Reading a nanobody interface, mutation by mutation

The target is a bacterial protein from Eubacteriales, annotated as containing a sensor histidine kinase NatK-like C-terminal domain.

Target sequence: MFEKLPCSEMTFCAILSNVLENAMHAVQKQSGQDRRVYLSIFERSGHLLMLEKNPTDTPPVFSDGIPVTTREGHGIGVQNVIYYVEQEHGQYQFYLDGRDFTVRILL

Starting nanobody: QVQLQESGGGLVQAGGSLRLSCAASERISSTYSVGWFRQGPGKEREFAAAISSSDGSTYYADSVKGRFTISRDNDKNTVYLQMNSLKPDDTAVYYCAANRGSNTRTLYNPLFYDYWGQGTQVTVSS

In silico complex, binder last:
Amino acid sequence: MFEKLPCSEMTFCAILSNVLENAMHAVQKQSGQDRRVYLSIFERSGHLLMLEKNPTDTPPVFSDGIPVTTREGHGIGVQNVIYYVEQEHGQYQFYLDGRDFTVRILL
Amino acid sequence: QVQLQESGGGLVQAGGSLRLSCAASERISSTYSVGWFRQGPGKEREFAAAISSSDGSTYYADSVKGRFTISRDNDKNTVYLQMNSLKPDDTAVYYCAANRGSNTRTLYNPLFYDYWGQGTQVTVSS
């Protein structure tokens, strides 16, 4: 954790919890034993960066770099992350790194 | 790990043209958005142009729009920056960089680019 957060503690916790909840939901759907979730939070050039990766056997479809589901229910978690990050005027990125669904957030 | 190498820089008179190339060590066309950034004397590094990995859409800084064109040759694993109507203010070291995402807002932000070339000098004389 950084000595000074770039946003309120409440908003930081909301971002983190939504990222982790999305990751946990995704790994629960995995058919194999690969349920690892990677989370890294660090500072770069005065910004707080959060990197989360989780494996997925069913990669999402992306529209404008945003994951869209082909079925209801899964887009809500991503939209919550986007909502809170935008409240802090932050930026976000979602992509596939091989089989890993990856979330990067800059505050 | 992606390695990027710029080429095509040099000295050109105002009004002239140059084409920069960014060669990648592995396939980048569907995986990485590619951006060009530049740093002039006494200035901070700034965005010039990008091409999105998702749909090939192109984006330009206002200062270069209409004069610069970014393009991609998937067979050669190379991204190009065609620079026309060059001005002395275009003098800079030009860097290409690779961004894992395609979200339009991140294409302008150098902090979302993980891999960078070493840069190529472009000098525009009056």

Numbering runs sequentially along each chain, without an antibody numbering scheme. Every structure and binding verdict here comes from computation, not measurement.

The starting binder meets the target through CDR3. Its N99 and N109 hydrogen-bond to target Q93 and Q91, while R100, R105 and D114 form salt bridges with target D97, E86 and R104, respectively. Binder L111 rests on target R44 and L106, and F112 on Q91, Q93, R104 and L106. Each design is compared with the parent, the best design so far.

1. Is R100Y+R105Y+F112D likely to be harmful to binding? Result: Yes, likely very harmful. The mutations remove CDR3's salt bridges to target D97 and E86 and put a charge where a ring packs against target L106. The binder no longer has a reliable placement, though no single mutation can be blamed.

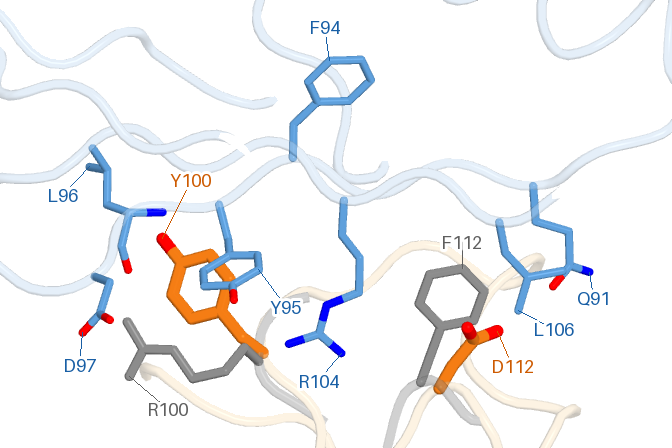
R100Y and F112D, laid onto the parent's pose near target D97, R104 and L106, with old side chains gray, new ones orange and target residues blue. Throughout, dashed lines are the polar contacts of just the one model drawn; only those that persist from model to model count as bonds in the text.

2. Would S102N hurt how this binder sticks to the target? Result: Yes, it's predicted to hurt. In the parent, S102 of CDR3 only grazes target D64 and G65, yet with asparagine the pose becomes uncertain. Such faint contact does not explain the loss.

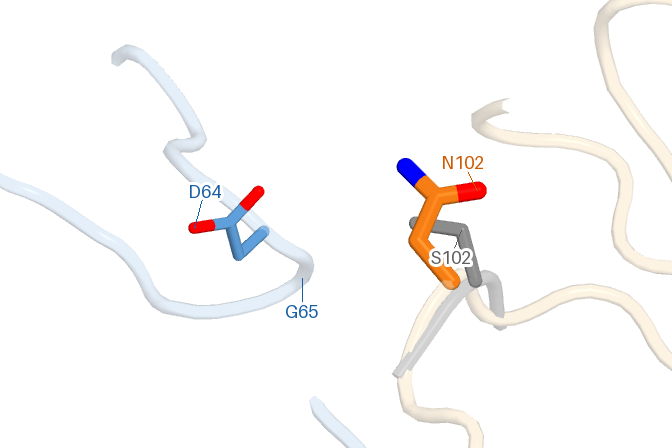
S102N beside target D64 and G65.

3. Would S53G+N99D+Y108T tighten or loosen the grip on the target? Result: Tighten it, by prediction. Binder D99 keeps the hydrogen bond to target Q93, while positions 53 (CDR2) and 108 (CDR3) make no steady contact before or after. Elsewhere, binder S54 and the backbone of T104 gain hydrogen bonds to target D64. Better anchoring of that target loop may be the benefit, but the credit is shared. This becomes the parent.

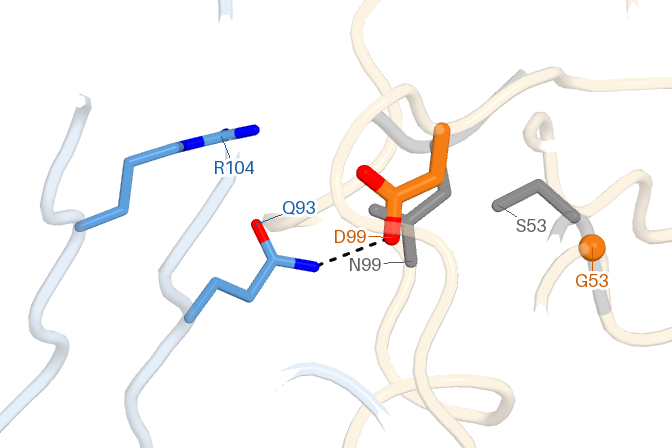
N99D and S53G, shown with target Q93 and R104.

4. Is D99Y+N103H+L111H likely to be harmful to binding? Result: Yes, likely very harmful. In the parent, D99 bonds to target Q93, N103 leans on target D64, and L111 lies against target R44, H47 and L106. Rings at all three CDR3 sites may be hard to accommodate together, and no dependable pose emerges.

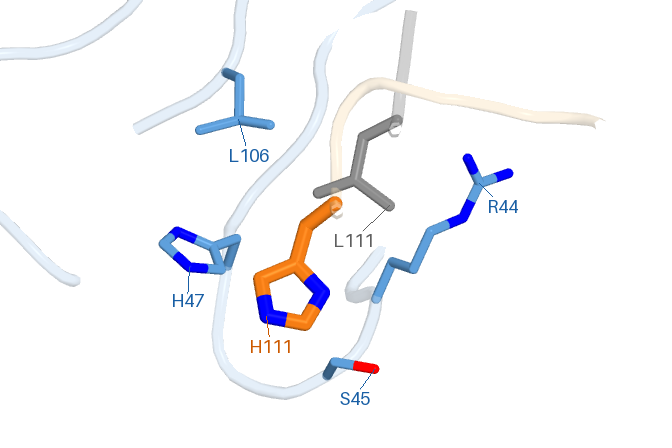
L111H among target R44, S45, H47 and L106.

5. Would S54K+D99Q+L111A hurt how this binder sticks to the target? Result: Yes, it's predicted to hurt badly. Lysine replaces the small CDR2 hydroxyl that bonds to target D64, glutamine lengthens and neutralizes the partner of target Q93, and alanine shortens the side chain lying on target L106. The pose is left unresolved, and the three effects cannot be separated.

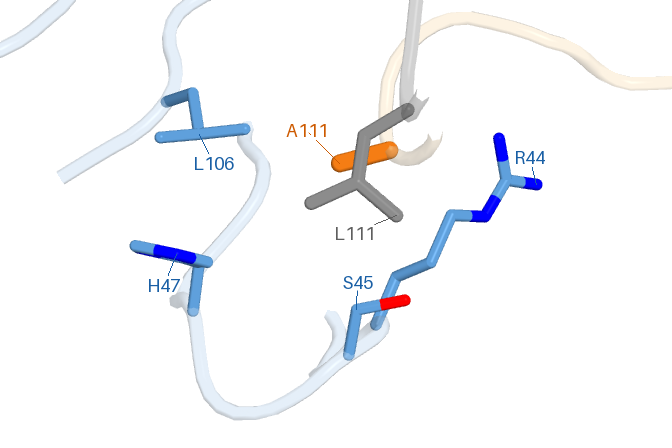
L111A with target R44, S45, H47 and L106.

6. Would T106R+N109K+F112G tighten or loosen the grip on the target? Result: Loosen it greatly, as modelled. The parent's T106 and N109 hydrogen-bond to target Q93 and Q91, and its F112 covers both glutamines. Long positive side chains may fit that strand poorly, and glycine offers nothing in place of the ring. No clear docking remains.

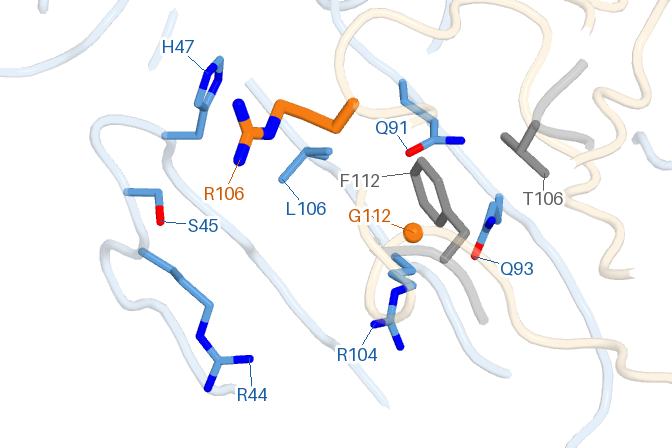
F112G and T106R near target Q91, Q93, R104 and L106.

7. Is R105L+T106P+F112I likely to be harmful to binding? Result: Yes, likely very harmful. In this parent, binder R105 forms a salt bridge with target D64 and lies along I66 and Y92. Leucine cannot pair with a charge, proline lacks the hydroxyl of T106, and isoleucine lacks the flat face of F112. Any of these could underlie the uncertain pose.

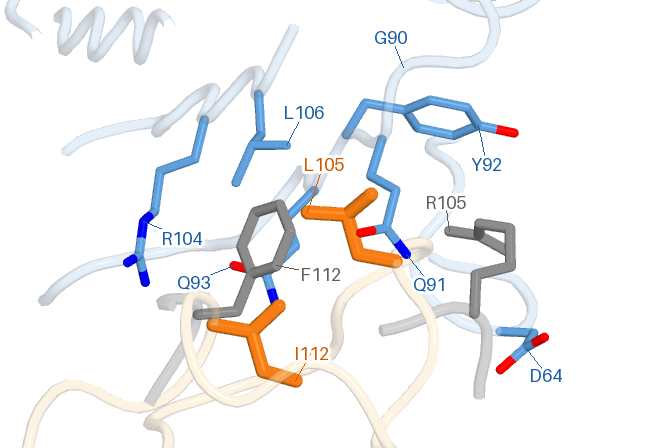
R105L and F112I, laid onto the parent's pose near target D64, Y92, R104 and L106.

8. Would D114E hurt how this binder sticks to the target? Result: Yes, it's predicted to hurt badly. D114 in CDR3 forms a salt bridge with target R104. Glutamate has the same charge and just one more methylene, yet the binder cannot be placed with confidence. The bridge apparently depends on reach as well as charge.

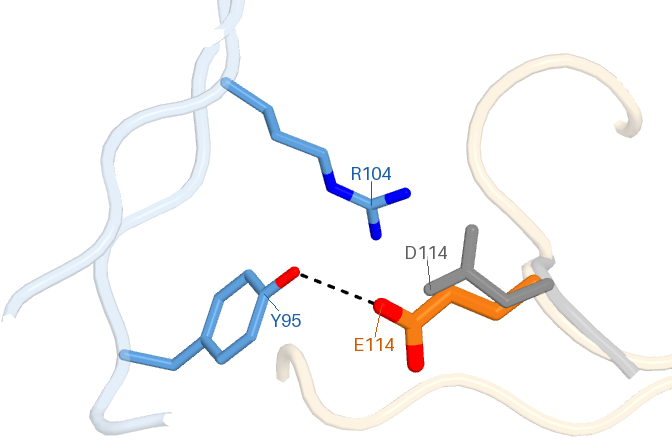
D114E beside target Y95 and R104.

9. Would G101F+L111Q+D114E tighten or loosen the grip on the target? Result: Loosen it greatly, by prediction. Binder G101 skims target Q93, F94 and Y95, where a ring might crowd, and glutamine makes the contact with target L106 polar. The pose is unreliable, but D114E does that alone, so little is learned about its companions.

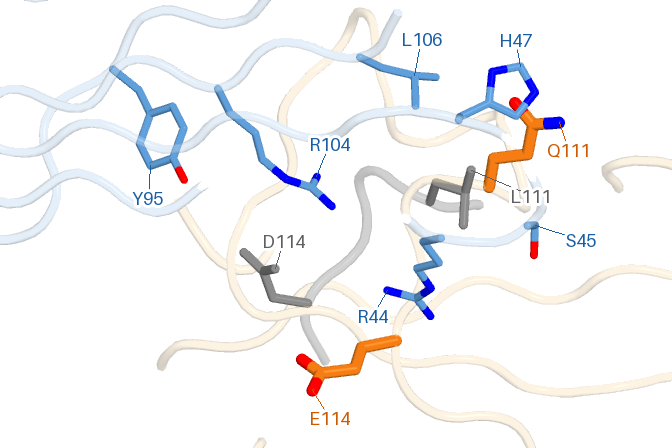
L111Q and D114E with target R44, Y95, R104 and L106.

10. Is T106I+L111F+D114E likely to be harmful to binding? Result: Yes, likely very harmful. Isoleucine removes the hydroxyl facing target Q93, and phenylalanine adds bulk beside target R44 and L106. Again no settled pose appears, and again D114E could be enough to explain it.

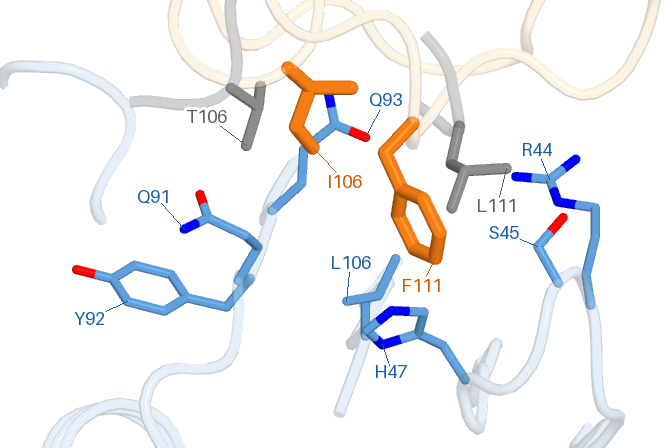
L111F and T106I near target R44, Q91, Q93 and L106.

11. Would P110K hurt how this binder sticks to the target? Result: No, it's predicted to help, actually. Neither proline nor lysine at this CDR3 position holds a steady contact with the target, so contacts do not explain the gain. Losing proline may let the loop settle more comfortably. P110K is carried forward.

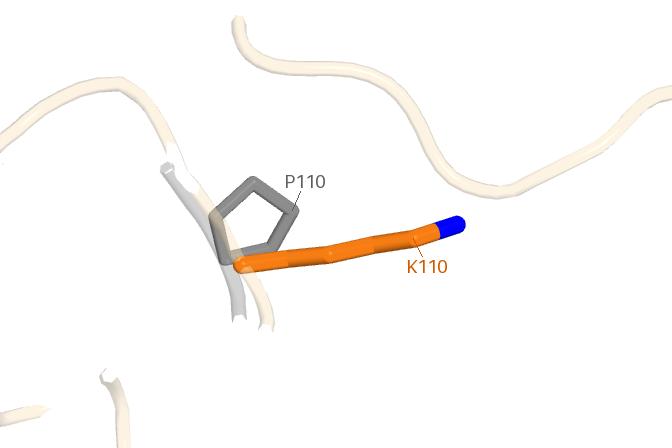
P110K, with no target residue close enough to draw.

12. Would D99M tighten or loosen the grip on the target? Result: Loosen it greatly, as modelled. The parent's D99 now both hydrogen-bonds to target Q93 and forms a salt bridge with target R104. Methionine merely brushes Q93. Binder R100 and R105 find new hydrogen bonds, but R105 loses its hold on target I66 and the D64 backbone. The aspartate seems to help organize its neighbors too.

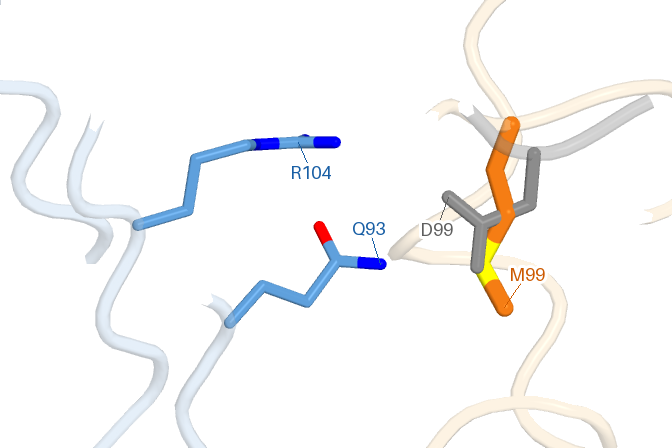
D99M beside target Q93 and R104.

13. Is L111F likely to be harmful to binding? Result: No, likely neutral. Phenylalanine rests against target R44, S45, H47 and L106, just as leucine does. The site seems to have room for a ring without rewarding it, and the parent keeps L111.

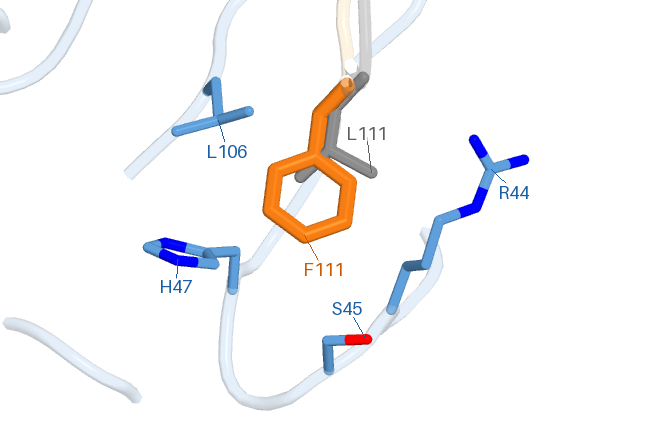
L111F among target R44, S45, H47 and L106.

14. Would D99L hurt how this binder sticks to the target? Result: Yes, it's predicted to hurt badly, leaving no trustworthy pose. Leucine branches like aspartate but can neither hydrogen-bond to target Q93 nor pair with target R104. Together with D99M, this suggests that the site needs polarity.

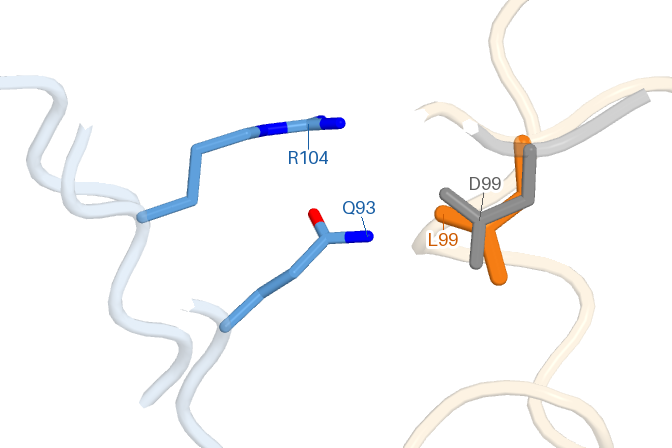
D99L beside target Q93 and R104.

15. Would L111A tighten or loosen the grip on the target? Result: Tighten it, by prediction. Alanine gives up contact with target S45, H47 and L106, but still touches R44 and gains a backbone hydrogen bond to it. Binder R100 also regains a bond to the backbone of target L96. A small side chain may let the main chain approach, and the loss in design 5 probably owes more to the other mutations there. L111A joins the parent.

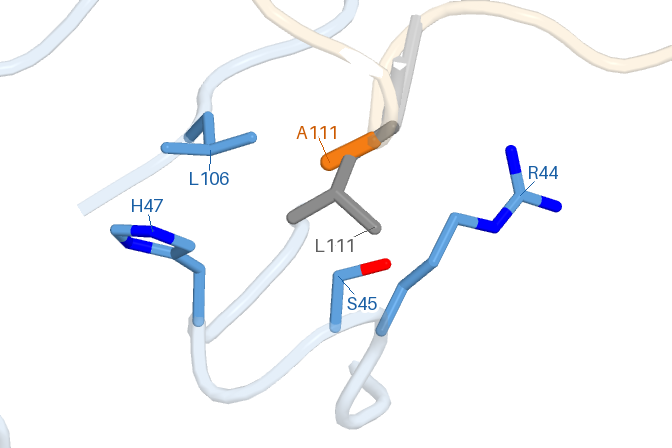
L111A with target R44, S45, H47 and L106.

16. Is R100K+S102N likely to be harmful to binding? Result: No, likely beneficial. Lysine keeps arginine's packing on target Y95 and salt bridge with D97, but drops the bond to the L96 backbone. Binder N102 only grazes target G65, as serine does. These contacts do not explain the gain. S102N alone is unfavorable in the starting design, so either R100K outweighs it or its effect depends on context. Both are kept.

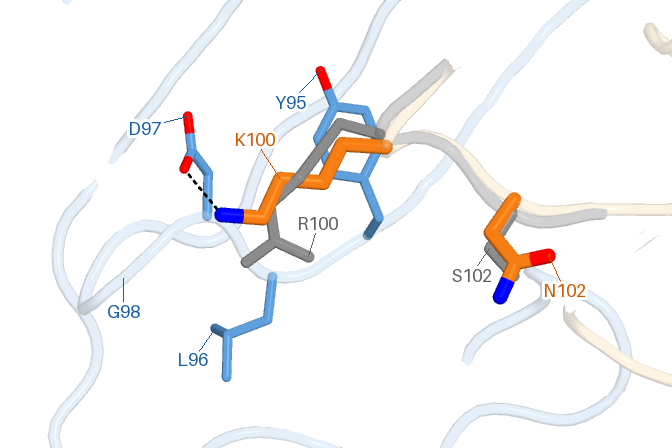
R100K and S102N, shown with target Y95, L96, D97 and G98.

Design 16 is the best overall, carrying S53G+N99D+R100K+S102N+Y108T+P110K+L111A. Its interface is modelled with confidence, and it is predicted to bind far better than the start.

Final nanobody: QVQLQESGGGLVQAGGSLRLSCAASERISSTYSVGWFRQGPGKEREFAAAISGSDGSTYYADSVKGRFTISRDNDKNTVYLQMNSLKPDDTAVYYCAADKGNNTRTLTNKAFYDYWGQGTQVTVSS

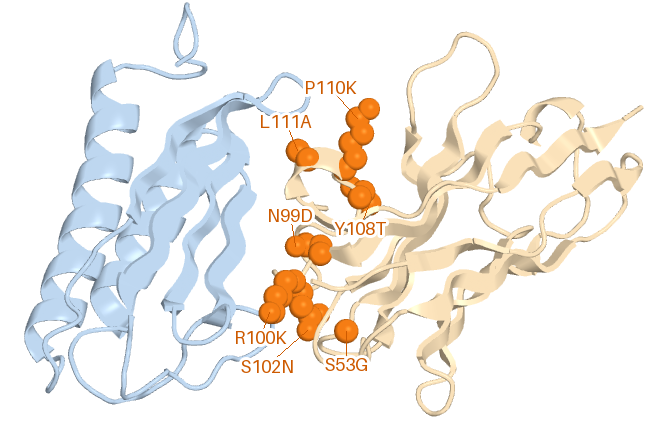
The final complex, with the target pale blue, the binder pale orange and side chains that differ from the start as orange spheres.

For this target, the predictions favor a CDR3 that meets the strands with short polar and acidic side chains. The clearest cases are aspartate at binder position 99, facing target Q93 and R104, and aspartate at 114, pairing with target R44 and R104. They also favor a positive residue at 100 for target D97, a small one at 111 beside target R44, and lysine over proline at 110.

The final model also relies on binder F112 covering target L49, Q91, Q93, R104 and L106, on T106 and N109 bonding to the target's glutamines, and on S54, N103, T104 and R105 holding the target's D64 loop. These are never mutated singly, so their individual needs are less certain. The predictions argue against hydrophobic residues at 99, glutamate at 114, and replacing several contact residues at once.